User: The target is glyoxalase I from Gammaproteobacteria: MKTSDPQENAVKKLLSELEVELRRQNLWESAPPSSHQLSSTEPFCVDTLSLPQWLQWIFIPRIKAIMDGGGVLPSNCEIAPYAEQVLPEVPEYTDRVQNLIEKIDTKLS

The starting nanobody, numbered sequentially like the target, is: QVQLVESGGGLVQAGGSLRLSCAASGFSISLYTMYWYRQAPGKEREWVAAIDPDGEYIEYADSVKGRFTISRDNAKNTVYLQMNSLKPEDTAVYYCYVPRDSAYWGQGTQVTVSA

Advisor: Every structure and effect on binding here is computed, not measured.

User: Suppose the binder mutation alanine 103 to glutamine is introduced. What happens to binding?

Advisor: Probably little. In CDR3, Ala103 has no steady partner, while the longer glutamine reaches the target's Leu38. That touch alone seems insufficient, and the starting design remains the parent.

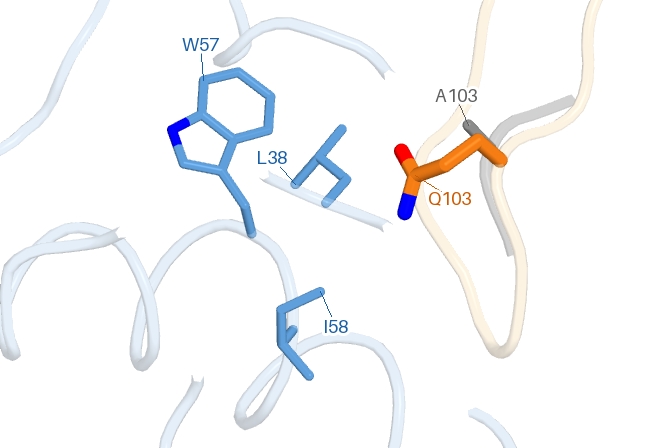
Alanine 103 to glutamine near Leu38 and Trp57, with the old side chain gray, the new one orange and target residues blue. Here and below, any dashes link polar atoms that lie close in one sampled model; the description keeps to bonds found in a majority of the models.

User: Does tyrosine 35 to phenylalanine sacrifice binding strength?

Advisor: Yes, predicted strength falls sharply. Tyr35 in CDR1 rests against the target's Trp57, and without its hydroxyl the binder finds no reliable placement. The contacts do not explain why, and the parent stays.

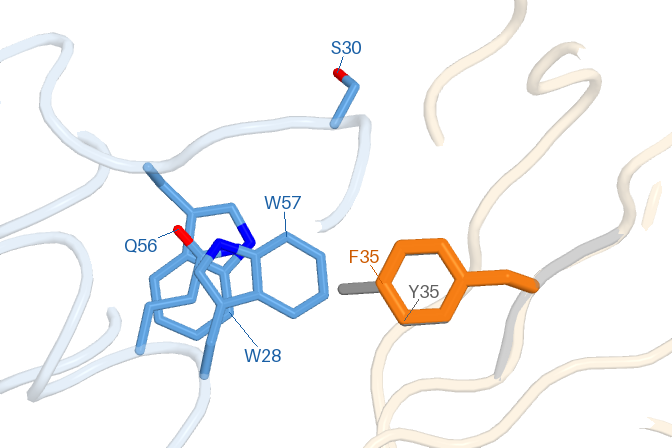
Tyrosine 35 to phenylalanine, overlaid on the parent's pose near the target's Ser30 and Trp57.

User: Should arginine 100 to tryptophan be considered a gain-of-binding variant?

Advisor: No, it is predicted to lose heavily. Arg100 in CDR3 lies against the target's Ala65 and forms a salt bridge with its Asp68. Tryptophan cannot supply that positive charge, which may be why the pose becomes uncertain.

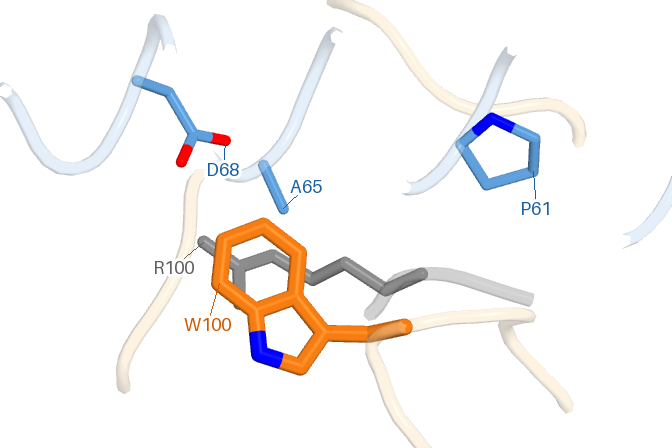
Arginine 100 to tryptophan, overlaid on the parent's pose near the target's Ala65 and Asp68.

User: Judge tyrosine 32 to glutamine, proline 99 to isoleucine and alanine 103 to glutamine together: does binding drop?

Advisor: No, predicted binding climbs. In CDR1, Tyr32 touched the target's Lys64 and hydrogen-bonded to its Asp68 and Ala65 backbone; Gln32 bonds to the target's Pro61 backbone instead. Ile99 in CDR3 keeps proline's contacts with the target's Trp57 and Pro61 and adds Leu38, plausibly a good hydrophobic match. Gln103 meets the target's Ser35 and Leu38.

Elsewhere, the binder's Ser28 gains a backbone hydrogen bond to the target's Asp68, while binder Asp101 leaves target Ala65. No single mutation can take the credit, and all three enter the new parent.

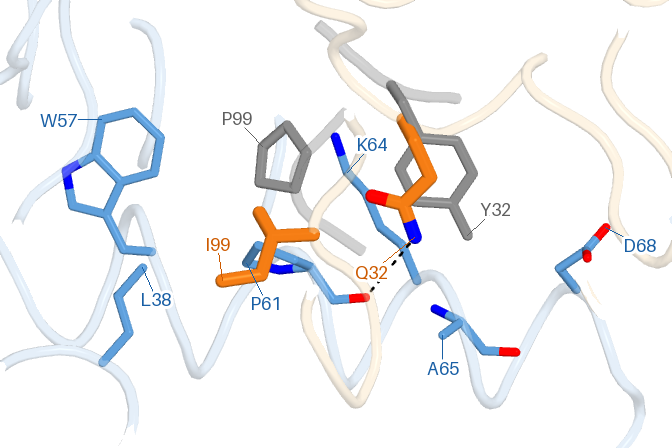
Tyrosine 32 to glutamine and proline 99 to isoleucine, with the target's Leu38, Trp57, Pro61 and Lys64.

User: Is tyrosine 35 to phenylalanine bad news for this parent?

Advisor: No, predicted binding rises. Phe35 keeps the contact with the target's Trp57 and adds Pro32, nonpolar partners that suit a plain ring. The binder's Ile99 also reaches that proline, and its Gln103 hydrogen-bonds to the target's Ser35 backbone, although binder Asp52 now sits near the like-charged target Glu19. This mutation fared badly earlier, so its value apparently depends on the surrounding residues. Phe35 is carried forward.

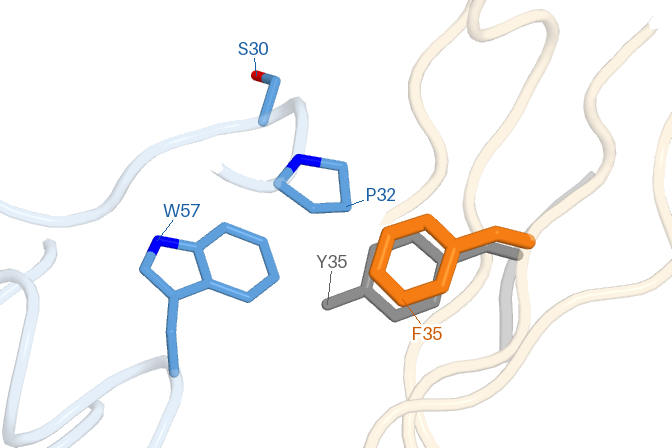
Tyrosine 35 to phenylalanine, with the target's Pro32 and Trp57.

User: What is the expected affinity change for tyrosine 57 to arginine?

Advisor: A large predicted decrease. The binder's Tyr57, in CDR2, leans on the target's Arg23. Arginine keeps the contact but brings positive charges together, which probably costs something. The binder also loses Leu31's backbone bond to target Lys64, and its Tyr97 and Ile99 leave target Pro32.

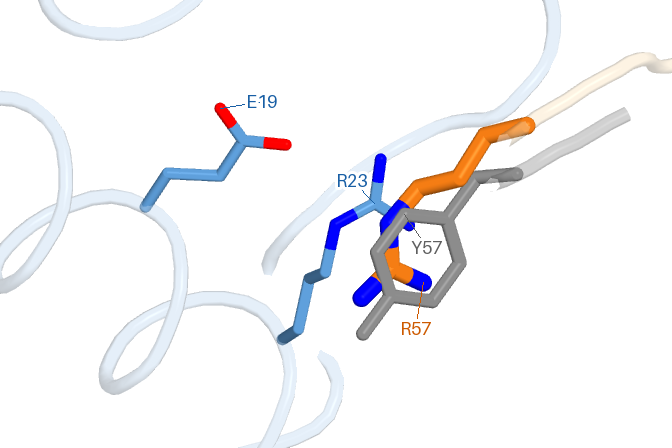
Tyrosine 57 to arginine, with the target's Glu19 and Arg23.

User: Suppose we take tyrosine 57 to serine instead. What happens?

Advisor: Binding would probably weaken greatly. Serine hydrogen-bonds to the target's Arg23 but offers no broad surface. The binder's Gln32 and Gln103 lose their bonds to the target backbone, and its Ile99 again leaves target Pro32. Since a neutral replacement also suffers, the ring itself seems valuable. Tyr57 stays.

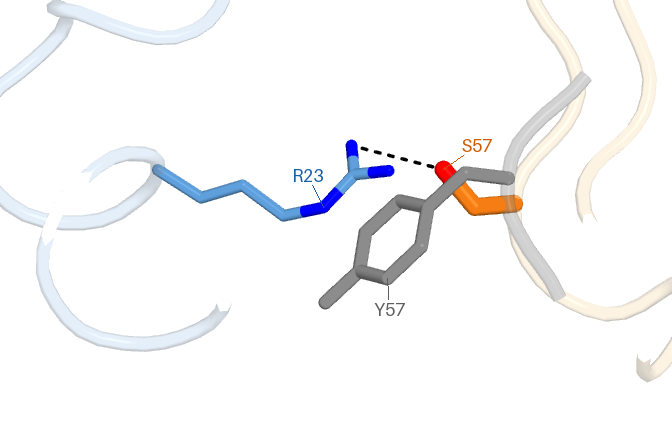
Tyrosine 57 to serine, with the target's Arg23.

User: Does combining serine 28 to lysine, glutamate 59 to glutamine and glutamine 103 to tyrosine sacrifice strength?

Advisor: Yes, a great deal in the prediction, and no dependable pose emerges. In the parent, Ser28 in CDR1 bonds through its backbone to the target's Asp68, Glu59 in CDR2 touches the target's Ser30, and Gln103 hydrogen-bonds to the target's Ser35 and Ser39. Tyrosine may fit those serines poorly, but the effects cannot be separated.

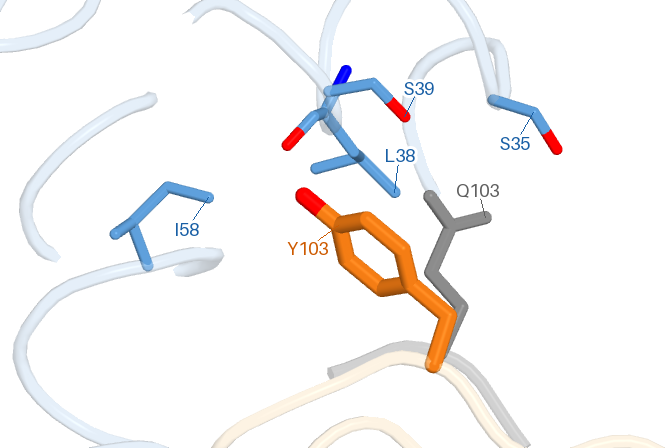
Glutamine 103 to tyrosine, overlaid on the parent's pose near the target's Ser35, Leu38 and Ser39.

User: Is methionine 34 to phenylalanine, with isoleucine 99 to phenylalanine and arginine 100 to tyrosine, a gain-of-binding variant?

Advisor: No, predicted binding is far weaker, with no settled placement. Met34 in CDR1 has no steady target contact to lose. A ring at binder position 99 might crowd the target's Pro32, Leu38 and Trp57, and Tyr100 forfeits the salt bridge to target Asp68. Any of the three could contribute.

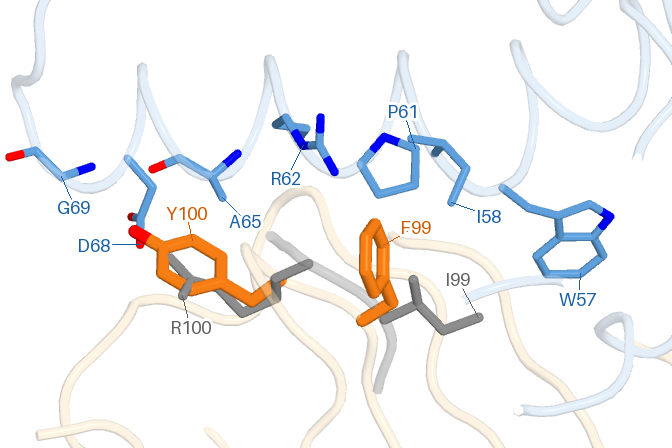
Isoleucine 99 to phenylalanine and arginine 100 to tyrosine, overlaid on the parent's pose near the target's Trp57, Pro61 and Asp68.

User: Judge isoleucine 99 to arginine alone: does binding drop?

Advisor: Yes, it drops steeply in the model, leaving the pose unresolved. Ile99 nestles among the target's Pro32, Leu38 and Trp57, a greasy patch likely to be inhospitable to a long, charged side chain.

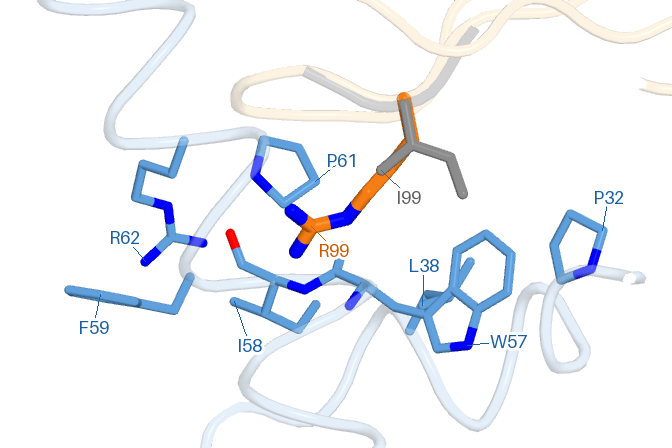
Isoleucine 99 to arginine, overlaid on the parent's pose near the target's Pro32, Leu38 and Trp57.

User: Are leucine 31 to valine, tyrosine 57 to isoleucine and glutamate 59 to glutamine together bad news?

Advisor: Yes, predicted binding suffers badly, and the placement is doubtful. Leu31 in CDR1 lies along the target's Lys64 and Asp68, and valine has less reach. The binder also gives up its ring beside target Arg23 and its charge near target Ser30. Losing the ring fits the earlier results but is not isolated here.

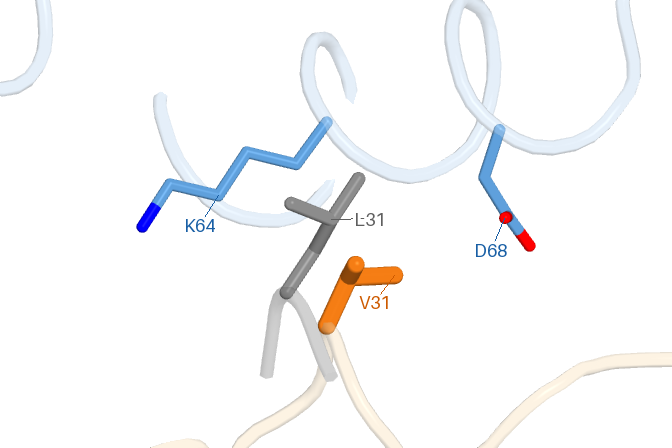
Leucine 31 to valine, with the target's Lys64 and Asp68.

User: What affinity change is expected from serine 28 to threonine, leucine 31 to alanine and isoleucine 99 to leucine?

Advisor: A large predicted decrease, with no convincing pose. Threonine adds a branch where the binder's backbone meets target Asp68, alanine removes most of the side chain facing target Lys64, and leucine changes the shape presented to target Trp57. Which matters most is unclear.

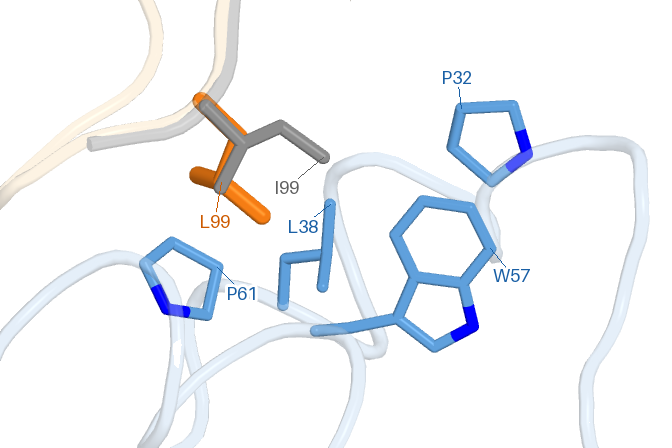
Isoleucine 99 to leucine, overlaid on the parent's pose near the target's Pro32, Leu38 and Trp57.

User: Suppose leucine 31 to tryptophan, aspartate 52 to arginine and glutamate 59 to lysine come together. What happens?

Advisor: Binding would probably weaken severely, and the model cannot place the binder with confidence. Tryptophan adds bulk where leucine met the target's Lys64 and Asp68. Reversing the binder's Asp52 might ease repulsion from target Glu19, but both CDR2 mutations add positive charge to the region facing target Arg23. This step cannot assign the blame.

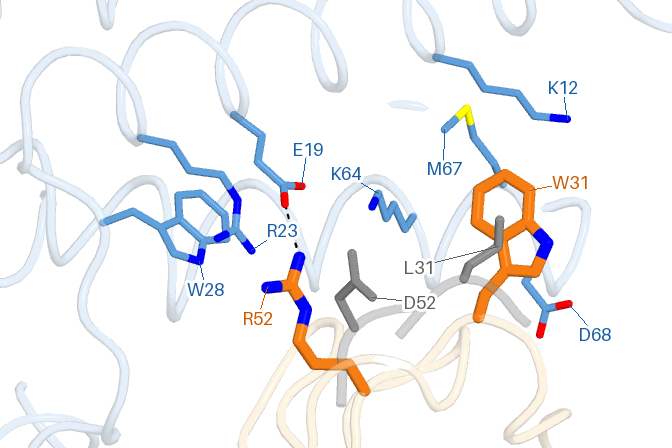
Leucine 31 to tryptophan and aspartate 52 to arginine, with the target's Glu19, Arg23, Lys64 and Asp68.

User: Does leucine 31 to glycine sacrifice strength?

Advisor: Yes, the predicted loss is large, and no trustworthy pose remains. Glycine could still make leucine's backbone hydrogen bond to the target's Lys64, so the missing side chain or a floppier loop is the likelier cause.

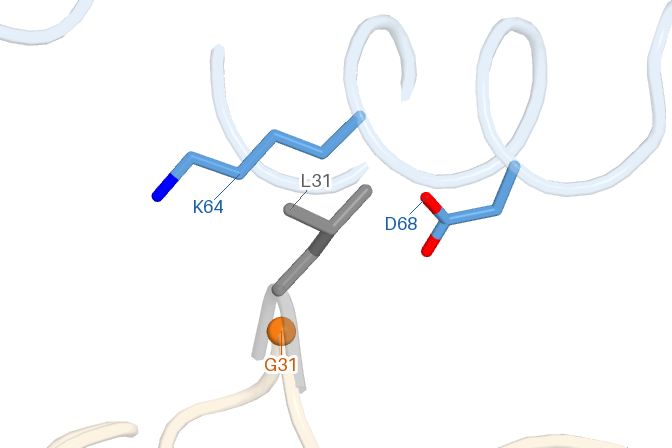
Leucine 31 to glycine, with the target's Lys64 and Asp68.

User: Does leucine 31 to phenylalanine count as a gain?

Advisor: No, predicted binding is about neutral. The ring keeps contact with the target's Lys64 and Asp68 and adds Met67, while binder Gln32 settles against target Pro61. The backbone bond to that lysine disappears, perhaps offsetting the gains. The parent keeps Leu31.

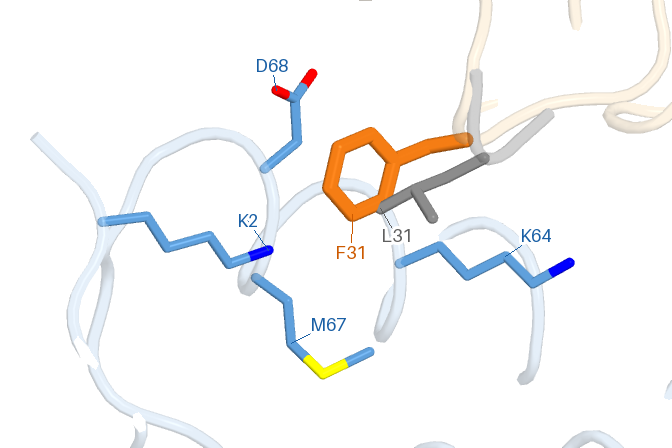
Leucine 31 to phenylalanine, with the target's Lys64, Met67 and Asp68.

User: Judge alanine 50 to proline, glutamate 59 to glycine and arginine 100 to isoleucine: does binding drop?

Advisor: Yes, predicted binding plunges, without a credible pose. In CDR2, Ala50 only grazes the target's Ser30, while Glu59 rests against it. Proline and glycine could disturb the backbone there, and isoleucine removes the salt bridge to target Asp68. The causes remain entangled.

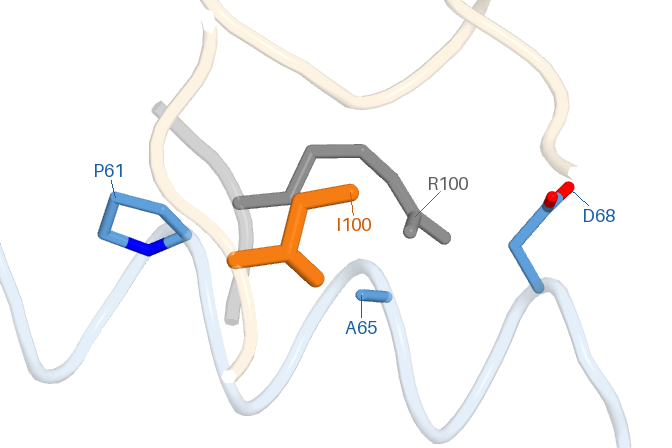
Arginine 100 to isoleucine, with the target's Ala65 and Asp68.

User: Is leucine 31 to tryptophan by itself bad news?

Advisor: No, predicted binding improves. Tryptophan spreads across the target's Lys12, Lys64, Met67 and Asp68, and binder Gln32 again meets target Pro61. Leucine's backbone bond goes, but there is a new hydrogen bond to that aspartate. The larger ring and its NH donor may explain the advantage over phenylalanine. The earlier loss with tryptophan therefore seems tied to the accompanying charge reversals. Trp31 joins the parent.

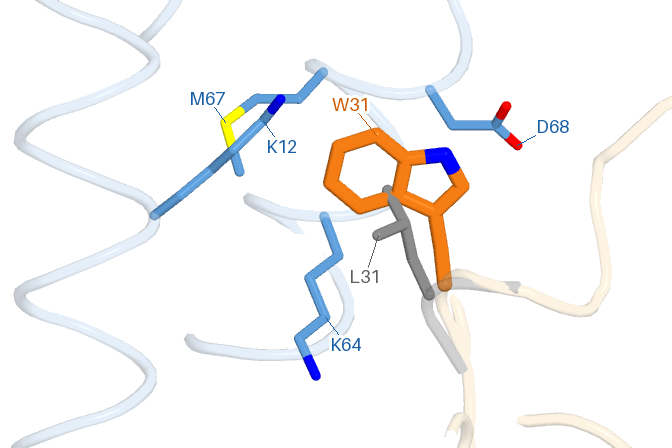
Leucine 31 to tryptophan, with the target's Lys12, Lys64, Met67 and Asp68.

User: What affinity change is expected from phenylalanine 35 to tyrosine, tyrosine 57 to phenylalanine and tyrosine 97 to phenylalanine?

Advisor: A large predicted decrease. The binder's Tyr35 keeps target Trp57 but loses target Pro32, which Phe97 in CDR3 now only brushes. Phe57 still meets the target's Arg23. The binder's Ser28 and Trp31 also lose hold of target Asp68. Moving hydroxyls may shift the whole fit, though no single mutation can be blamed.

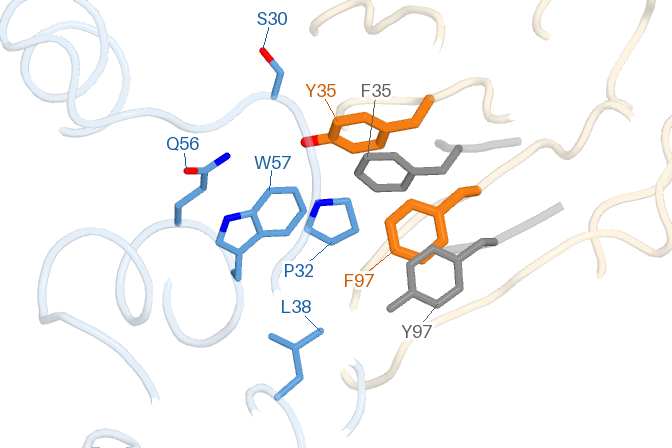
Phenylalanine 35 to tyrosine and tyrosine 97 to phenylalanine, with the target's Pro32 and Trp57.

User: Which design comes out best, and what does this target want?

Advisor: The best carries Trp31, Gln32, Phe35, Ile99 and Gln103, with a confident modelled interface and far better predicted binding than the start: QVQLVESGGGLVQAGGSLRLSCAASGFSISWQTMFWYRQAPGKEREWVAAIDPDGEYIEYADSVKGRFTISRDNAKNTVYLQMNSLKPEDTAVYYCYVIRDSQYWGQGTQVTVSA

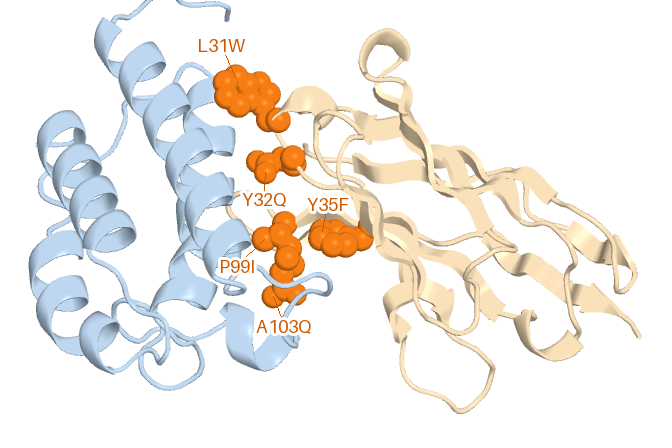
The final complex, with the target pale blue, the binder pale orange and the changed side chains as orange spheres.

The predictions favor nonpolar cover for the target's Pro32, Leu38 and Trp57, supplied by binder Phe35 and Ile99, with Tyr37 and Tyr97 also against the proline. The binder's framework Trp47 covers target Ser30 and Ala31. At the target's Asp68, they favor a large hydrogen-bonding ring at binder position 31 and a positive Arg100. The binder's Tyr57 suits target Arg23, while its Gln32 bonds to the target's Pro61 backbone and its Gln103 to target Ser35 and Ser39, though neither glutamine is shown to help alone.

On the binder, the predictions argue against glycine at 31, arginine or serine at 57, arginine at 99 and giving up the charge at 100. Replacing Glu59 also looks risky, although it only ever changes alongside other mutations. Phenylalanine at 35 is favored only once the mutations at 32, 99 and 103 are in place.